Researcher: The target is a cyclophilin-like domain-containing protein from Sutterellaceae.

Target sequence: MTDFIRFTAGGRTFKVELADTPAARAFRKVLPAKLPMLELNGNEKYFHFRDRTFPAAPAVHAKAGDVMLYQDDYVVIFYMTPENSPYTYTRIGRVTDTKDLIRALGSGNVDVSWE

Starting antibody Fv: VH: QVQLPESGPRLVKPSETLSLTCSVSGESISNVYASWTWIRQHPGKGLEWIGNIYYNGITNYSPSLKTRLTISIDTSKNQFYLRLNSATAADTAVYYCARGDTGGGSEDGGGITLEVWGQGTTVTVSS VL: DIVMTQSPLSLPVTPGEPASISCRSSQSVVDNNGFIFLDWYLQKPGQSPQLLIYLVSMRASGVPDRFSGSGSGTYFTLKISRVEAEDVGVYYCMQSQHFPPTFGQGTKVEIK

Co-folded model of the target and the binder:
Amino acid sequence: MTDFIRFTAGGRTFKVELADTPAARAFRKVLPAKLPMLELNGNEKYFHFRDRTFPAAPAVHAKAGDVMLYQDDYVVIFYMTPENSPYTYTRIGRVTDTKDLIRALGSGNVDVSWE
Amino acid sequence: QVQLPESGPRLVKPSETLSLTCSVSGESISNVYASWTWIRQHPGKGLEWIGNIYYNGITNYSPSLKTRLTISIDTSKNQFYLRLNSATAADTAVYYCARGDTGGGSEDGGGITLEVWGQGTTVTVSS
Amino acid sequence: DIVMTQSPLSLPVTPGEPASISCRSSQSVVDNNGFIFLDWYLQKPGQSPQLLIYLVSMRASGVPDRFSGSGSGTYFTLKISRVEAEDVGVYYCMQSQHFPPTFGQGTKVEIK
Repeated sequence: MTDFIRFTAGGRTFKVELADTPAARAFRKVLPAKLPMLELNGNEKYFHFRDRTFPAAPAVHAKAGDVMLYQDDYVVIFYMTPENSPYTYTRIGRVTDTKDLIRALGSGNVDVSWE
Repeated sequence: QVQLPESGPRLVKPSETLSLTCSVSGESISNVYASWTWIRQHPGKGLEWIGNIYYNGITNYSPSLKTRLTISIDTSKNQFYLRLNSATAADTAVYYCARGDTGGGSEDGGGITLEVWGQGTTVTVSS
Repeated sequence: DIVMTQSPLSLPVTPGEPASISCRSSQSVVDNNGFIFLDWYLQKPGQSPQLLIYLVSMRASGVPDRFSGSGSGTYFTLKISRVEAEDVGVYYCMQSQHFPPTFGQGTKVEIK
């Protein structure tokens, strides 16, 4: 476990332990970034990169606290585990301490600063 | 690169059904975040949002067209479709398909950004 | 439905000079968290529309930095800092905060 990134939302900063994946390494390279992340399904915030892609694979199911890549151009924070979802995602990382994560992200769309 | 060619008859008689196909290439139509959208543009006029469909078959229809409109999806063919019943001359337009992002939060919200557009197909409703 | 009103409807421009287009909504298009689903599209002659700006001010892929968007509440502006010949066409604003999504009537930009 050698690499971390951080994001700040709702005035709170969360440490993300990076996965050992090409997606995690590529995502780190586009930081720092302020991303307007959109709420979906009561369990995730996502941002669609329209000008770049990231190397996808291998895909696994998401759990609360995961930072994931969908296909090759959506970065997703899961703050709740998506129950019974058939969809899989490439690992980018995992929030190390999820205390207050849900409250900090809030119930709607949120600006997230990544570094 | 994502492409969205529209196809279907260019001439439709009044009272018949206007039917169009959007063929999606370069991306899976099963994208969880995508809104597969129809838009039209009347001659010499602006743009009108018609409706959309998501990968799971959920649709939203413009209130002005809702009673005549069906949008459907076939994920195995990577296509989505427009049917507009009881066509009239007022339905003469250029029809576009587009890919948008899914919007909305758990508290309601909208948000559709129409990132990729098809080339458009002209449909004339005339006897 | 939300009415989007653009001004001007016709905008003759001289290449190299700035241009500005406004878009006003009949009610606020700001969500409860301050997000604003206000986009700008350009339809060049003989082409389909293309996305220029989303979320008021975010440039779409490949859009030059001479295009900028701003605004809040009910009033929004698209600016072109130095117009080029390739910028001619019809510009539309669109709101998608309130169902159904609605477009402005368009602003035709042409070389005078």

Modeller: None of these binders has been made or assayed; all structures and binding effects are predictions.

Researcher: Numbering each chain sequentially, what does VH S106D in CDR-H3 do?

Modeller: Predicted affinity is about the same. Neither serine nor aspartate keeps a lasting contact with the target, so the added charge appears to lack a partner. The starting design remains the reference.

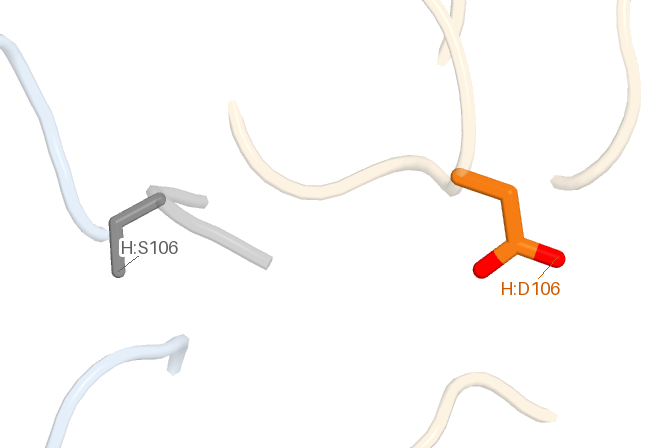
VH S106D, with the old binder overlaid on the new pose, the old side chain gray and the new orange; target residues, otherwise blue, are too distant to appear. Dashes in these pictures mark polar contacts in a single prediction; a bond that most other predictions lack is treated as absent in the text.

Researcher: And VH Y33R, in CDR-H1?

Modeller: Computed binding goes down. The tyrosine lies against target L40, E44, Y46, Y70 and Y74 and hydrogen-bonds to E44. Arginine may suit this largely aromatic patch poorly, but its pose is too uncertain to interpret.

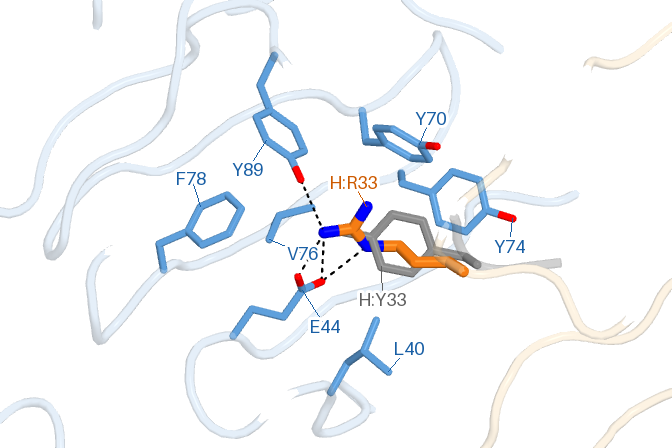
VH Y33R, with target residues including L40, E44, Y70 and Y74.

Researcher: What about VH D101E, in CDR-H3?

Modeller: Computed binding holds roughly level. The longer acid keeps the salt bridge to target R50 and hydrogen bond to H48, and also reaches Y74. Meanwhile VH N31 loses hold of that tyrosine, so gains and losses may cancel.

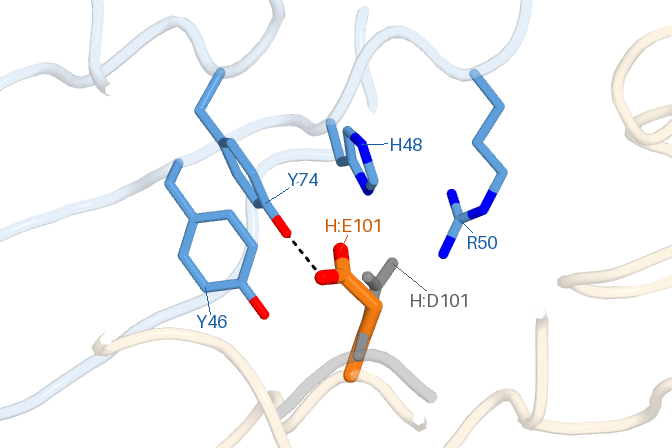
VH D101E beside target Y46, H48, R50 and Y74.

Researcher: How does the adjacent replacement, VH T102R, fare?

Modeller: Predicted affinity is much higher, and this design becomes the reference. Threonine's backbone hydrogen bond to target Y46 gives way to arginine resting on target L40. VH Y33 gains packing and a hydrogen bond with target Y89, while VH N31 loses its bond to target Q71. Arginine's long hydrocarbon stem plausibly covers the leucine and helps CDR-H1 settle.

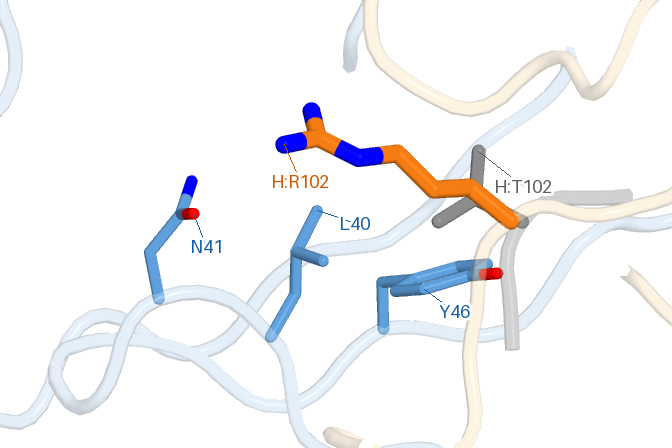
VH T102R beside target L40, N41 and Y46.

Researcher: What if that position becomes aromatic, with VH R102Y?

Modeller: Computed binding goes down sharply, so arginine stays. The backbone bond to target Y46 returns, but this position leaves target L40, and VH Y33 leaves target Y89. The resemblance to threonine's arrangement suggests that size alone cannot reproduce arginine's effect.

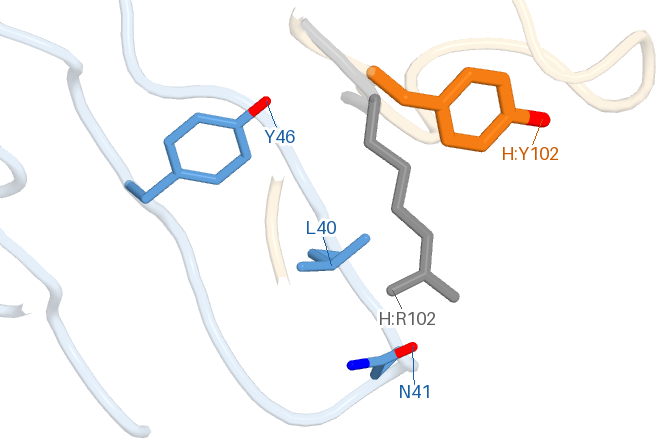
VH R102Y with target L40, N41 and Y46.

Researcher: And VH Y33I, back in CDR-H1?

Modeller: Predicted affinity is lower. Isoleucine still meets target L40, Y46, Y70 and Y74, but loses the packing and hydrogen bonds with E44 and Y89. Hydrophobic contact apparently does only part of tyrosine's job.

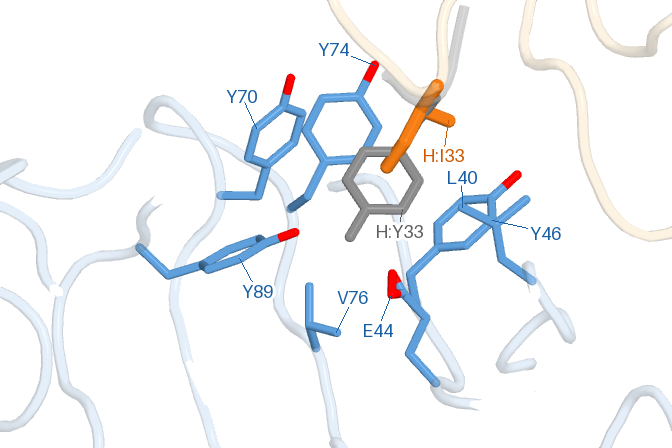
VH Y33I among target residues including L40, E44, Y46 and Y89.

Researcher: What does VL F37Y do in CDR-L1?

Modeller: It lowers predicted affinity. The ring moves from target L38 to N109, forming a hydrogen bond there. VL D31 loses its own bond to target N109, and VL F35 comes off target L38. The added hydroxyl seems to displace an existing partner at the expense of hydrophobic packing.

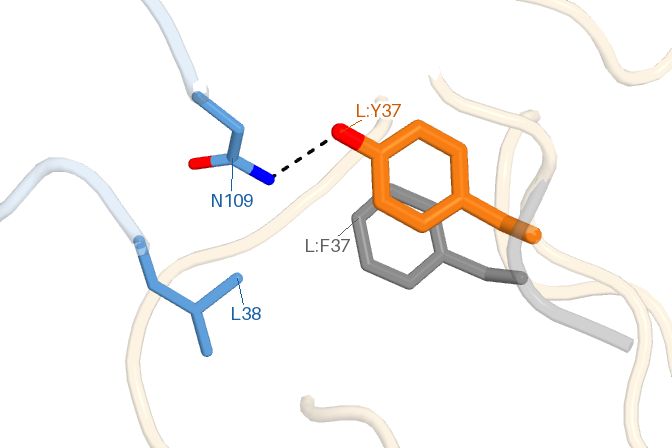
VL F37Y beside target L38 and N109.

Researcher: How about VH Y55K, in CDR-H2?

Modeller: Computed binding goes down a long way. Lysine keeps tyrosine's contact with target Y87 and even adds a hydrogen bond, but VH Y33 loses target Y89. A flexible, charged chain is probably a poor substitute for one ring lying against another.

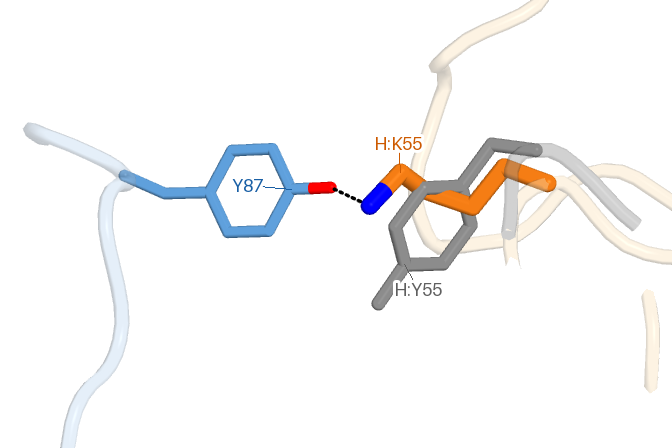
VH Y55K next to target Y87.

Researcher: What happens with VH Y33L?

Modeller: Predicted affinity is far lower. Like isoleucine, leucine retains the hydrophobic contacts but loses target E44 and Y89, again pointing to a need for the hydroxyl-bearing ring. The contacts don't explain why leucine costs more.

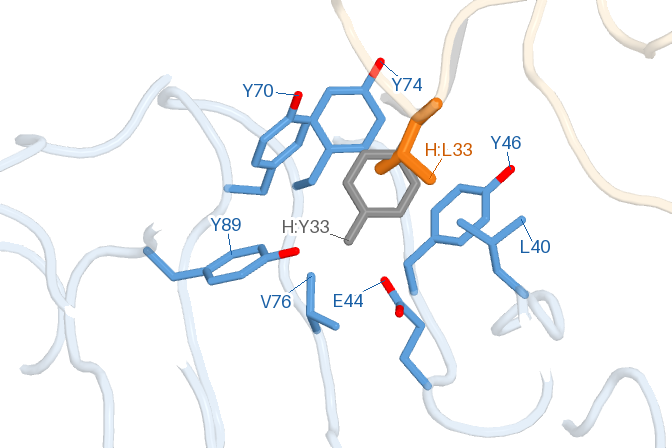
VH Y33L among target residues including E44, Y70, Y74 and Y89.

Researcher: And VL S61W, in CDR-L2?

Modeller: There is little change in computed binding, so serine stays. It only grazes target R50 and D51, whereas tryptophan lies against both. Covering these charged loop residues may offer little reward.

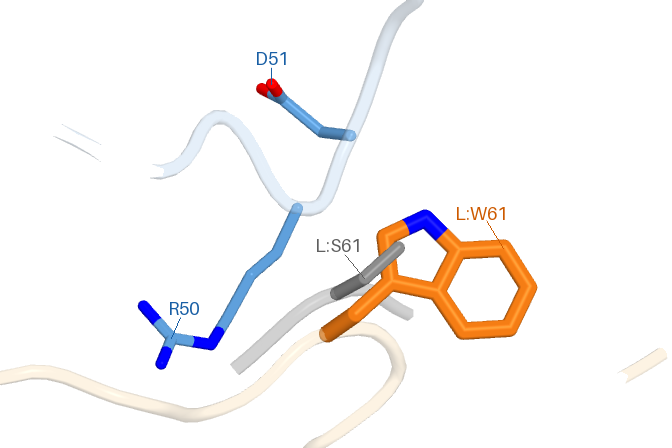
VL S61W beside target R50 and D51.

Researcher: What comes of VH I112Y, in CDR-H3?

Modeller: Computed binding goes down. Isoleucine brushes target L38, while tyrosine finds no stable partner. So small a contact loss leaves the cause unclear.

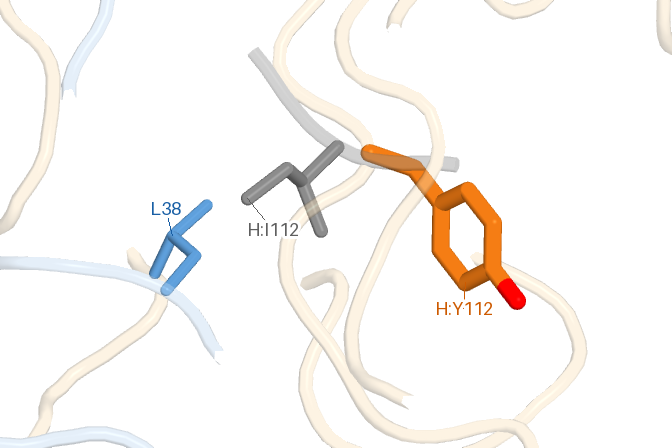
VH I112Y with target L38.

Researcher: What about VH V32Y, in CDR-H1?

Modeller: Predicted affinity is higher, and the replacement joins VH T102R in the reference. Tyrosine preserves valine's packing against target Y70 and Y87 and its backbone bond to Y70. It also reaches target L40 and hydrogen-bonds to N41, so the gain probably comes from extending an intact set of contacts.

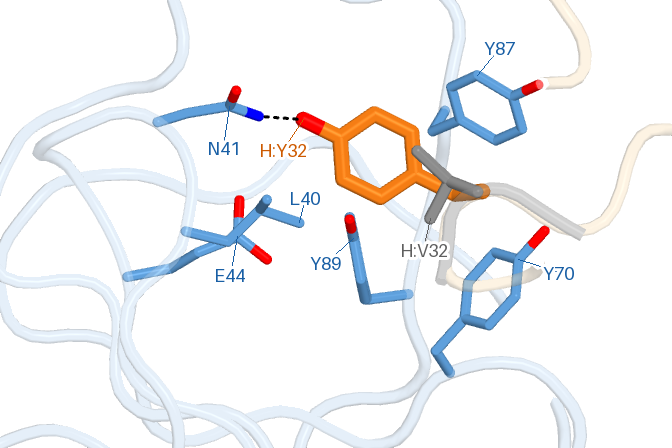
VH V32Y among target residues including L40, N41, Y70 and Y87.

Researcher: And VH E115D, in CDR-H3?

Modeller: Computed binding goes up, making this the reference. Both acids sit against target R50 and form a salt bridge with it; elsewhere, VL M58 gains contact with target F47. The shorter side chain may sacrifice less flexibility to hold the bridge, though the contacts don't establish that.

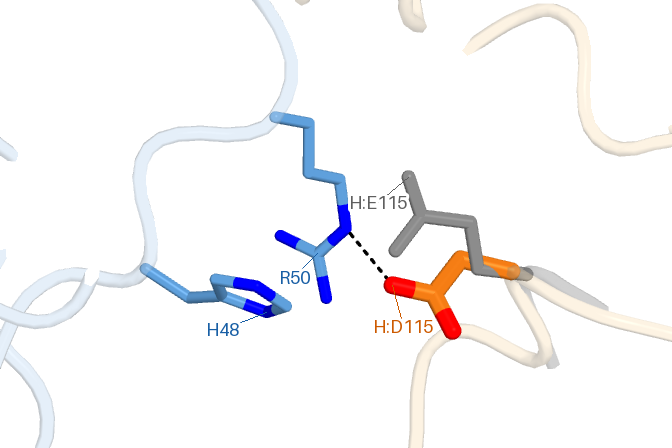
VH E115D beside target H48 and R50.

Researcher: How does VH G103S fare in the same loop?

Modeller: Predicted affinity is essentially unchanged, and glycine is kept. Its backbone hydrogen bond to target Y46 is exchanged for serine's glancing contacts with target L38, E39, L40 and Y46, suggesting that this bond is not indispensable.

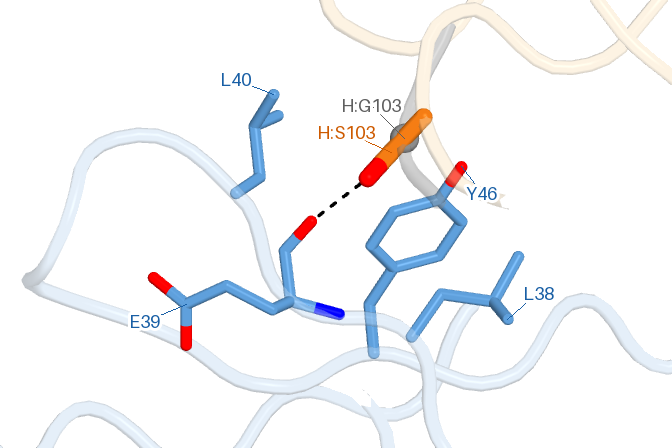
VH G103S with target L38, E39, L40 and Y46.

Researcher: What does VH N31V do in CDR-H1?

Modeller: It sends computed binding steeply down. Valine touches target Q71 and Y74, but its side chain cannot make asparagine's hydrogen bond to Y74. VH G103 also loses its bond to target Y46. The site appears to prefer a polar partner.

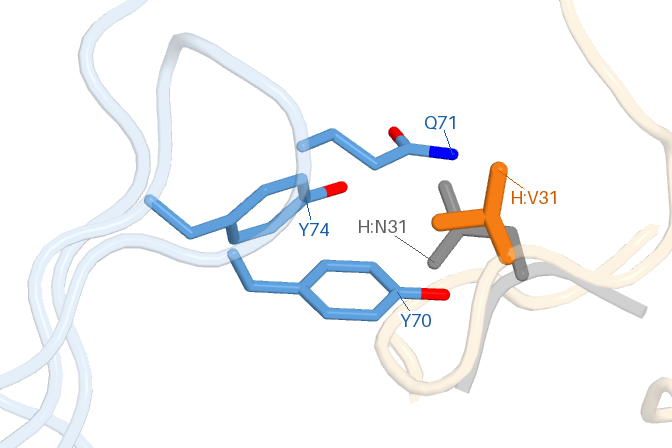
VH N31V beside target Y70, Q71 and Y74.

Researcher: And VH R102Y on the current reference?

Modeller: Predicted affinity is much lower. Tyrosine again trades target L40 for the backbone bond to Y46, and VH Y33 again loses target Y89. New hydrogen bonds from VH N31, Y32 and D101 evidently fail to compensate.

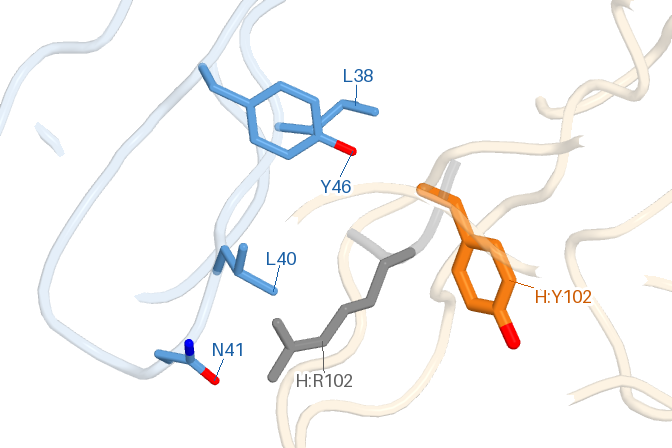
VH R102Y with target L38, L40, N41 and Y46.

Researcher: Which design is best overall?

Modeller: VH V32Y+T102R+E115D, with a confidently modelled interface and much higher predicted affinity than the start.

Its sequence: VH: QVQLPESGPRLVKPSETLSLTCSVSGESISNYYASWTWIRQHPGKGLEWIGNIYYNGITNYSPSLKTRLTISIDTSKNQFYLRLNSATAADTAVYYCARGDRGGGSEDGGGITLDVWGQGTTVTVSS VL: DIVMTQSPLSLPVTPGEPASISCRSSQSVVDNNGFIFLDWYLQKPGQSPQLLIYLVSMRASGVPDRFSGSGSGTYFTLKISRVEAEDVGVYYCMQSQHFPPTFGQGTKVEIK

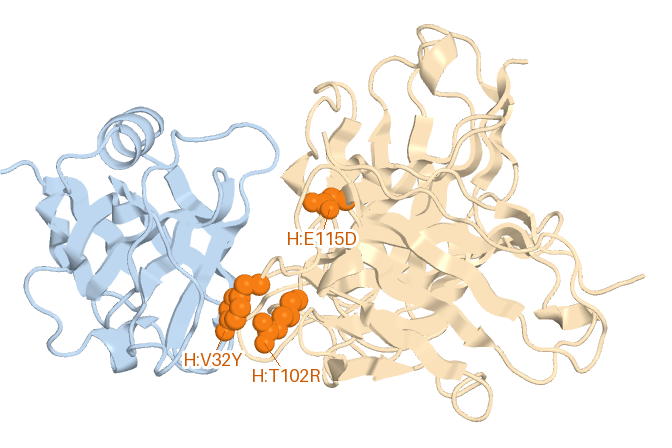
The final complex, with the target pale blue, the binder pale orange and the changed side chains as orange spheres.

Researcher: What does this target want from a binder?

Modeller: The predictions favor tyrosines at VH 32 and 33, packing around target L40 and Y70 while hydrogen-bonding to target N41, E44 and Y89. They also favor arginine at VH 102 over target L40, asparagine at VH 31 bonding to target Y74, tyrosine at VH 55 against target Y87, and phenylalanine at VL 37 on target L38. Target R50 pairs with acids: either one at VH 101, preferably aspartate at VH 115.

They argue against aliphatic residues or arginine at VH 33, valine at VH 31, lysine at VH 55, and tyrosine at VH 102, VH 112 or VL 37. Extra bulk or a new hydrogen bond is not enough in itself to raise predicted affinity, especially when the contact between VH Y33 and target Y89 is weakened.